Side-chain recognition between a minibinder and a HicB-like antitoxin

The starting design is a 74-residue minibinder directed at a bacterial protein containing a HicB-like antitoxin domain. All structures and binding outcomes described here come from computational prediction, not from measurement.

Target sequence: MKSLKALRIKIKIGELWVSPELHVLLTMEDNIFVVRCLDFTVSSHGEDERDALKNLAEAIKEYILTAIENDNINTLYDPAHNKYWRMFNEREVRQLHKNFKRSMSVLTESSKKFEKLTAELTYA

Starting design: MRVRRGDVYVFIFDDEALERVRRYVERKPPLRLREVIEKVREVVDEKYKDDPELVRIIRSDNEAFIRELEELLS

A model of the two together, with the target as the first chain:
């Protein structure tokens, strides 16, 4: 299992409702893209990232609507195991650091002092 | 299903999903927000007791989620 992306998604039902940001971890497992929603322990898969995310969104929609229809909203929240949250957080930090480093690289062509700052933000 | 991109991917469901919500609202069973929030707190506190920063983040996000659902369904 290799983590590829930390993503945030929202589910919107027409103009009636939009969810808060949901946390999604994208991994590659046996040449299949796997996506896990960490808020509800709902997962799906696909042949590429887009397909996996679409399947996940459909699964999350069904999970929410089924909970509503069965008066089981009190069981809706079922967060994933802590290891997946740690993987998400570590991946998201690396993604943010990569974007920050790229931005600082553009500035650093004008000033060399920012190179030290970028090194200090590289945590692990 | 339609997808809007930006900093956050937004998946939009219409037609069938809307009708399912409307059918529930017509039934209007009472929501027990306090019980749901208490249950969420218990699960989060036990599951992540070794990581208080994660607990804080998860509790805040999940309480917002449940509050927004209550508004939809009330």
């Amino acid at each position: 299992m290799k983590s590829l992306k930390a993503l945030r998604i929202k589910i919107k039902i027409g103009e009636l409702w939009v969810s808060p940001e949901l946390h999604v971890l994208l991994t590659m497992e046996d040449n299949i893209f796997v996506v896990r929603c960490l808020d509800f322990t709902v997962s799906s898969h696909g042949e590429d990232e887009r397909d996996a995310l679409k399947n996940l969104a459909e699964a999350i929609k069904e999970y929410i609507l089924t909970a509503i229809e069965n008066d089981n909203i009190n069981t809706l929240y079922d967060p994933a195991h802590n290891k997946y949250w740690r993987m998400f957080n570590e991946r998201e930090v690396r993604q943010l650091h990569k974007n920050f480093k790229r931005s600082m690289s553009v500035l650093t062509e004008s000033s060399k002092k920012f190179e030290k700052l970028t090194a200090e933000l590289t945590y692990a | 299903m339609r997808v809007r991109r930006g900093d956050v991917y937004v998946f939009i469901f219409d037609d069938e999903a809307l009708e399912r919500v409307r059918r529930y609202v017509e039934r209007k069973p009472p929501l027990r927000l306090r019980e749901v929030i208490e249950k969420v707190r218990e699960v989060v506190d036990e599951k992540y007791k070794d990581d208080p920063e994660l607990v804080r983040i998860i509790r805040s996000d999940n309480e917002a989620f449940i509050r927004e659902l209550e508004e939809l369904l009330s």

The binder's second strand pairs with a target strand, forming backbone hydrogen bonds to target Arg8, Lys10 and Lys12. Its first helix lies against target Ile13, Leu65 and Ile68, its second follows the target loop from Asn74 to Ala80, and its third reaches from target Trp85 to Trp17. Mutations always refer to the binder. Each trial is compared with the parent sequence, the best design up to that point, and its mutations are discarded unless stated otherwise.

Trial 1. In the Phe11Lys variant, the predicted interaction with the target is weakened. Phe11, on the second strand, rests against target Ile9, Leu53, Lys54 and Ala57, whereas the variant has no reliable binding position. A positive charge probably suits this largely nonpolar patch poorly.

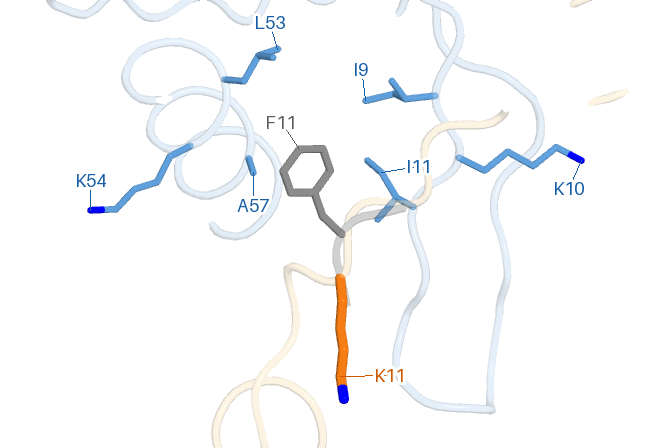
Phe11Lys near target Ile9, Leu53 and Ala57, with the old side chain gray, the new one orange and target residues blue. Dashes in these pictures mark polar contacts in a single prediction; the text counts only contacts that most of the models share.

Trial 2. For binding the target, Pro29Asn with Leu69Ala is predicted to be detrimental. Loop residue Pro29 makes no lasting contact, while Leu69 in the third helix touches target Trp17. The variant cannot be placed with confidence. Lost nonpolar contact is a plausible cause, but the two mutations are not separated.

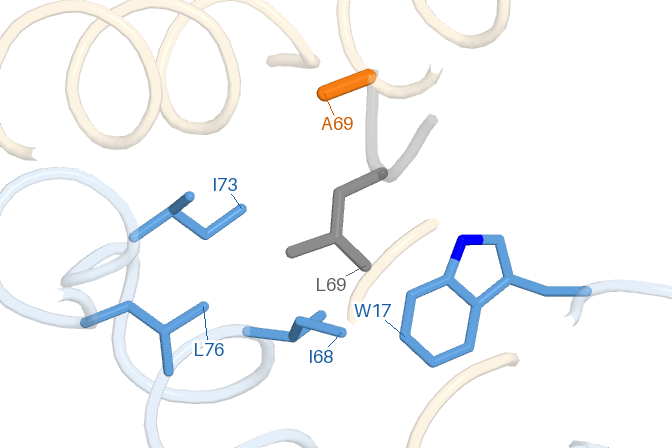
Leu69Ala overlaid on the parent pose, near target Trp17, Ile68, Ile73 and Leu76.

Trial 3. When Asp14Ser and Phe65Pro are modeled together, the complex is destabilized and its arrangement becomes uncertain. Loop residue Asp14 only grazes target Gly14, but Phe65 nestles among target Trp17, Ser19, Pro20, Phe40, Ile64 and Leu76. Proline removes that ring and may distort the third helix, although neither mutation is tested alone.

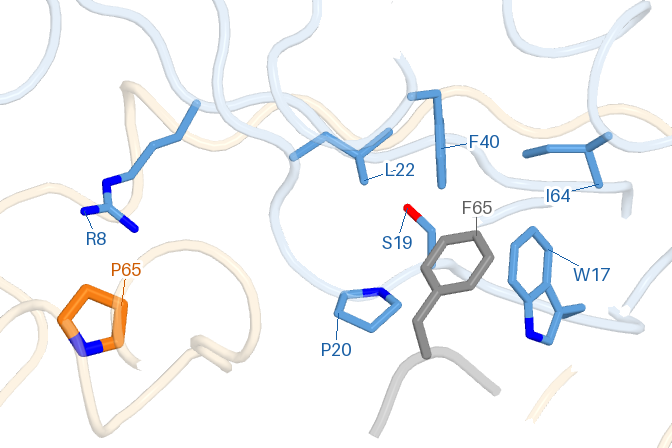
Phe65Pro overlaid on the parent pose, near target Trp17, Pro20, Phe40 and Ile64.

Trial 4. In the Glu71Ala variant, the computed interaction is preserved. Neither side chain at this third-helix position keeps contact with the target, which probably explains the tolerance. A salt bridge appears between binder Lys47 and target Asp78 without a clear benefit.

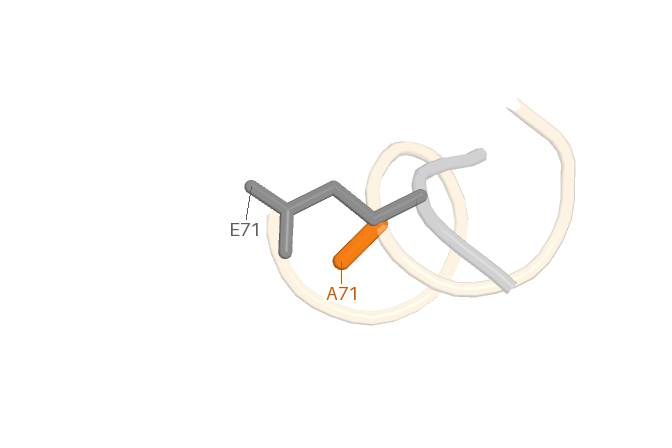
Glu71Ala, with no target residue close enough to draw.

Trial 5. As far as predicted binding goes, Tyr48Phe is neutral. This second-helix residue loses its hydrogen bond to the backbone of target Ala80, but stays against target Pro79 and Asn82 and adds Trp85. Binder Asp61 also gains a salt bridge to target Arg8. The hydroxyl thus appears dispensable.

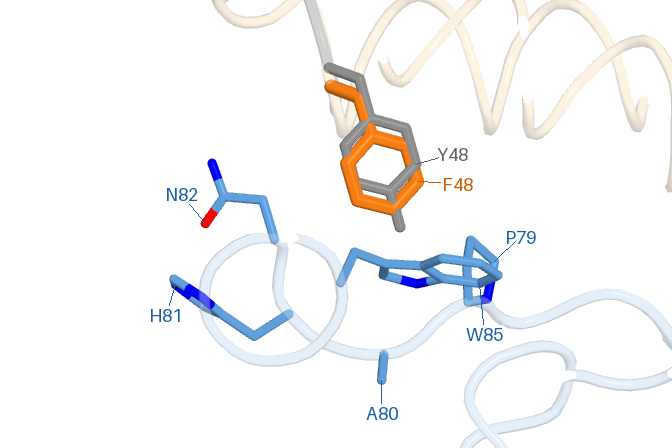
Tyr48Phe beside target Pro79, Ala80, Asn82 and Trp85.

Trial 6. When Met1Gln is modeled, the complex is destabilized. Met1, in the first strand, lies against target Lys54, and no dependable placement emerges with glutamine. Methionine may suit the hydrocarbon stem of that lysine better than a polar amide does.

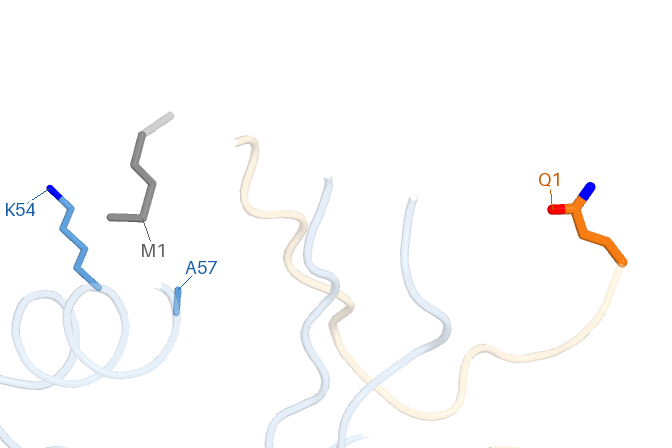
Met1Gln overlaid on the parent pose, near target Lys54 and Ala57.

Trial 7. In the Val10Glu variant, the predicted interaction is about as strong as before. This second-strand side chain shifts from target Lys10 to Lys12, both compatible neighbors for an acid. Binder Tyr9 gains contacts with target Leu7 and Glu49, while binder Phe13 loses those with target Gly14, Ala57 and Glu58, so gains and losses may cancel.

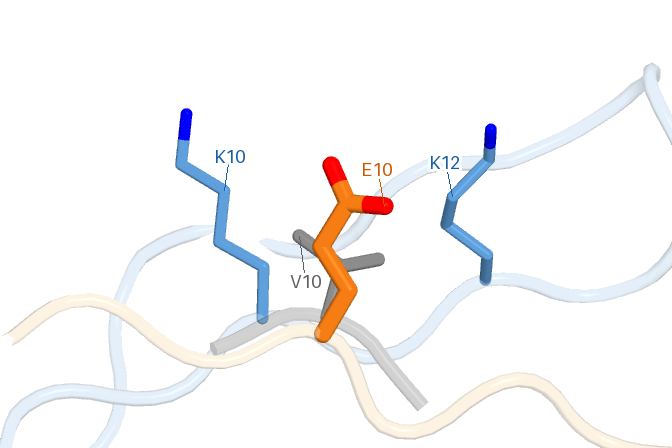
Val10Glu beside target Lys10 and Lys12.

Trial 8. Met1Ile with Arg20Tyr is expected to be detrimental to binding. Met1 touches target Lys54, and Arg20 in the first helix forms salt bridges with target Glu62 and Glu69. The variant finds no convincing fit. Tyrosine cannot keep those bridges, but either mutation could be responsible.

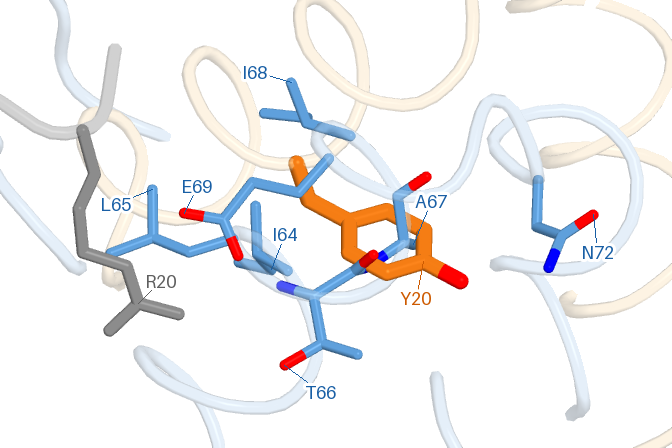
Arg20Tyr overlaid on the parent pose, near target Leu65, Ile68 and Glu69.

Trial 9. With Tyr48Leu, the modeled complex is destabilized and its geometry is unresolved. Tyrosine meets target Pro79, Ala80 and Asn82. Since phenylalanine is tolerated, the loss in this parent sequence probably reflects the missing ring more than the missing hydroxyl.

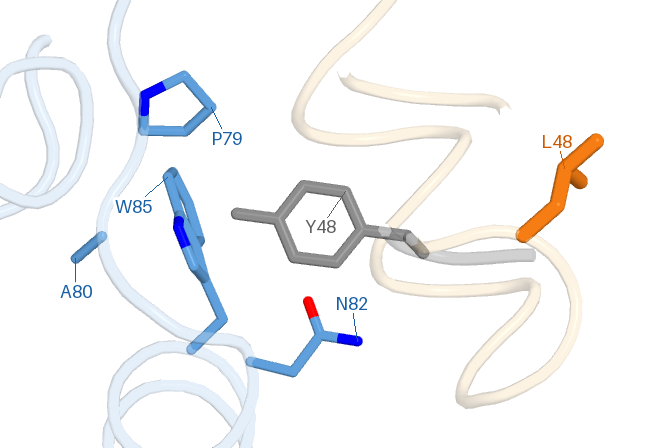
Tyr48Leu beside target Pro79, Ala80, Asn82 and Trp85.

Trial 10. In the Phe13Gln variant, the computed interaction is weakened. Phe13, in the loop after the second strand, fits against target Ile11, Ala57, Glu58 and Lys61. Glutamine yields no trustworthy pose, perhaps because it cannot replace the ring's broad nonpolar face.

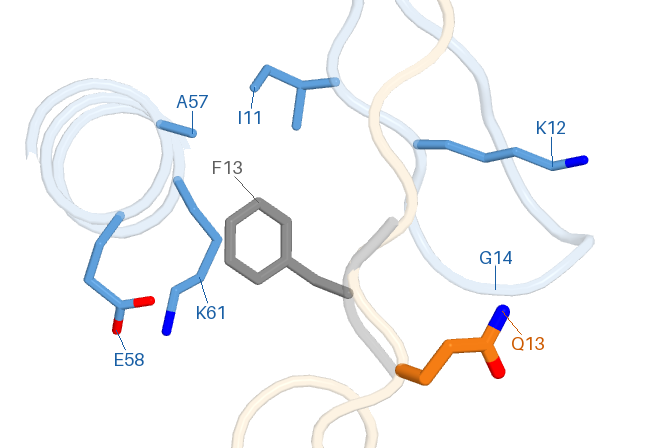
Phe13Gln overlaid on the parent pose, near target Ile11, Ala57, Glu58 and Lys61.

Trial 11. For predicted binding, Arg20Phe is detrimental. Arginine lies along target Leu65 and pairs with target Glu62 and Glu69, while phenylalanine leaves the binder's placement in doubt. The salt bridges apparently outweigh any repulsion between arginine and nearby target Lys61.

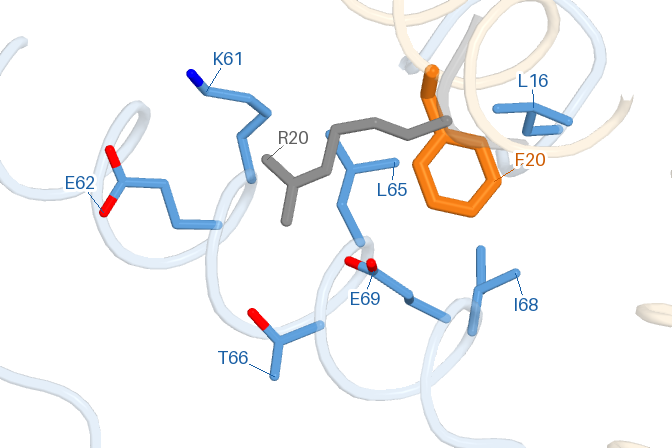
Arg20Phe among target Lys61, Glu62, Leu65 and Glu69.

Trial 12. When Phe13Tyr is modeled, the complex is destabilized, and no new contacts can be assigned reliably. Only a hydroxyl is added, which suggests that the site by target Ile11 and Ala57 lacks either room or a partner for a polar group.

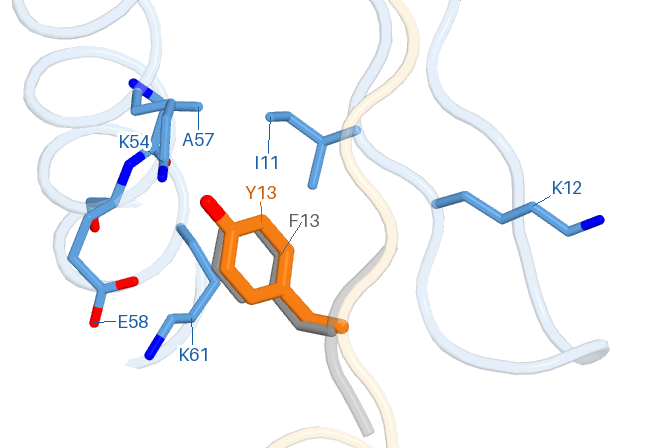
Phe13Tyr beside target Ile11, Ala57, Glu58 and Lys61.

Trial 13. In the variant combining Met1Arg and Phe11Asn, the predicted interaction is weakened, with no well-defined pose. Arginine would bring like charge toward target Lys54, and asparagine would give up the ring's contact with target Ile9, Leu53 and Ala57. Either or both may matter.

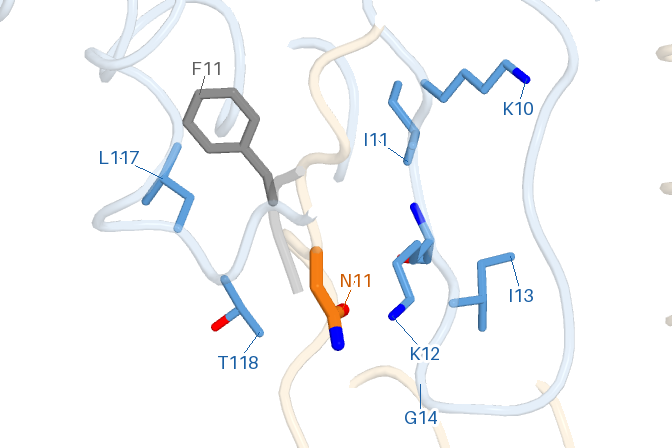
Phe11Asn with target Lys10, Ile11, Lys12, Ile13 and Gly14.

Trial 14. As far as binding goes, Asn62Met is predicted to be beneficial. Both side chains reach target Tyr77 from the third helix, but flexible, nonpolar methionine probably complements the ring better. Binder Lys47 gains a salt bridge to target Asp78, and binder Leu54 meets target Asn82. This variant becomes the parent sequence.

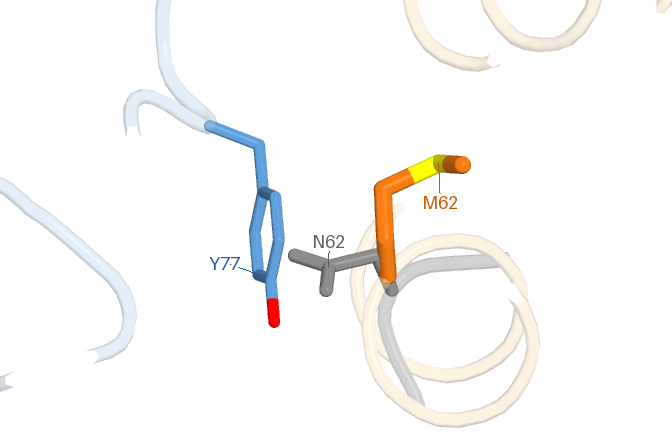
Asn62Met beside target Tyr77.

Trial 15. When Tyr24Arg is modeled, the complex is greatly destabilized. In the parent sequence, this first-helix tyrosine covers target Ile68 and hydrogen bonds to target Asp71. Arginine gives no credible placement despite the nearby acid, suggesting that charge cannot substitute for the ring's fit.

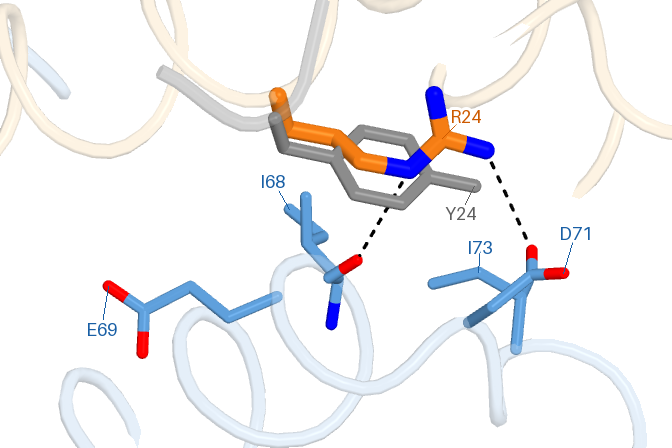
Tyr24Arg near target Ile68, Glu69, Asp71 and Ile73.

Trial 16. In the Arg2Val variant, the predicted interaction is greatly strengthened. Arginine has no persistent contact, whereas valine settles against target Leu53 and Lys54. Binder Tyr9 gains contacts along target Leu7 to Ile9, while binder Met1 leaves target Lys54 and Glu58. Valine favors strands and probably seats the first strand better on this patch. Arg2Val joins Asn62Met in the parent sequence.

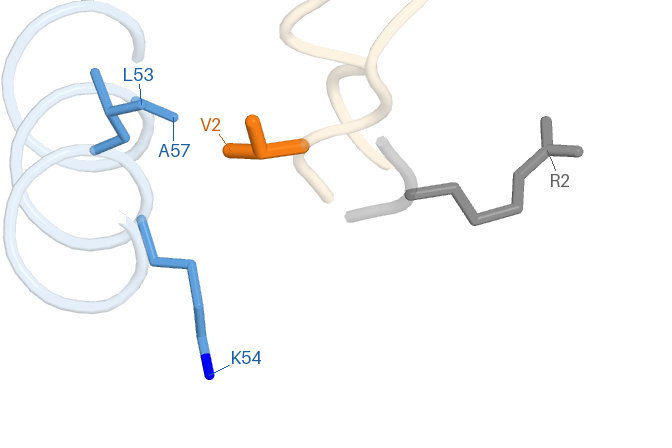
Arg2Val near target Leu53, Lys54 and Ala57, with the old binder overlaid on the new pose.

Trial 17. Asp7Val with Tyr24Thr is strongly detrimental to computed binding. Loop residue Asp7 only brushes target Arg8, and valine instead meets target Lys116. Thr24 still touches target Ile68 but loses tyrosine's contact with target Glu69 and its hydrogen bond to target Asp71. Threonine's short reach may contribute, though its effect is not isolated.

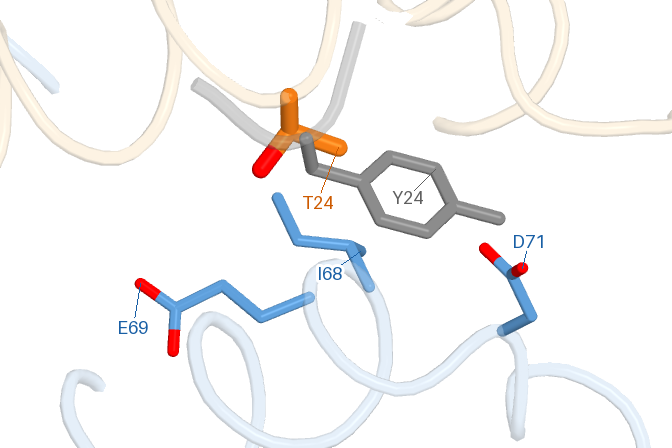
Tyr24Thr near target Ile68, Glu69 and Asp71.

Trial 18. When Val40Asn and Tyr48Leu are modeled together, the complex is greatly stabilized. In the second helix, Asn40 keeps valine's contact with target Tyr77 and adds hydrogen bonds to the backbone of target Ile73, Asn74, Leu76 and Tyr77. Leu48 touches only target Pro79, giving up Ala80, Asn82 and Trp85. An amide can both donate and accept hydrogen bonds, which suits an exposed loop backbone. Because Tyr48Leu alone is unfavorable in an earlier parent sequence, Asn40 is a plausible source of the gain, but it is never tested alone. Both mutations are kept.

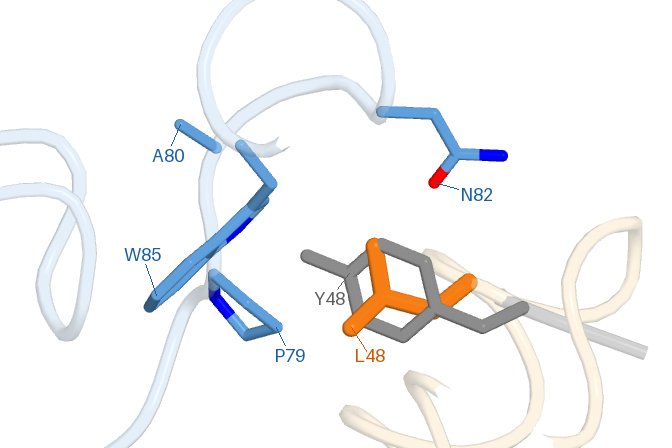
Tyr48Leu near target Pro79, Ala80, Asn82 and Trp85.

The best design carries Arg2Val, Val40Asn, Tyr48Leu and Asn62Met. Its interface is modeled with confidence, and it is predicted to bind far better than the starting design.

Final design: MVVRRGDVYVFIFDDEALERVRRYVERKPPLRLREVIEKNREVVDEKLKDDPELVRIIRSDMEAFIRELEELLS

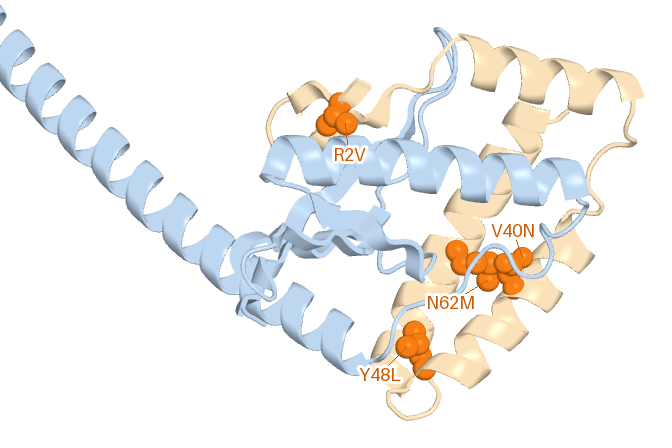
The final complex, with the target pale blue, the binder pale orange and side chains that differ from the start as orange spheres.

The predictions favor a binder that pairs with the target's strand and covers the adjoining nonpolar surface with valine at position 2 and phenylalanine at 11 and 13. In the first helix, they favor Arg20 between target Glu62 and Glu69, and Tyr24 over target Ile68. Around target Tyr77, they favor methionine at binder position 62 and a backbone-binding asparagine at 40, the latter seen only together with Leu48. Binder Phe65 fills the site by target Pro20 and Phe40, although its individual contribution is untested.

Binder positions 10 and 71 tolerate the mutations tried, and the effect of leucine at 48 may depend on its context. The predictions argue against polar groups at 11 or 13, an aromatic ring in place of the charge at 20, and loss of the tyrosine at 24.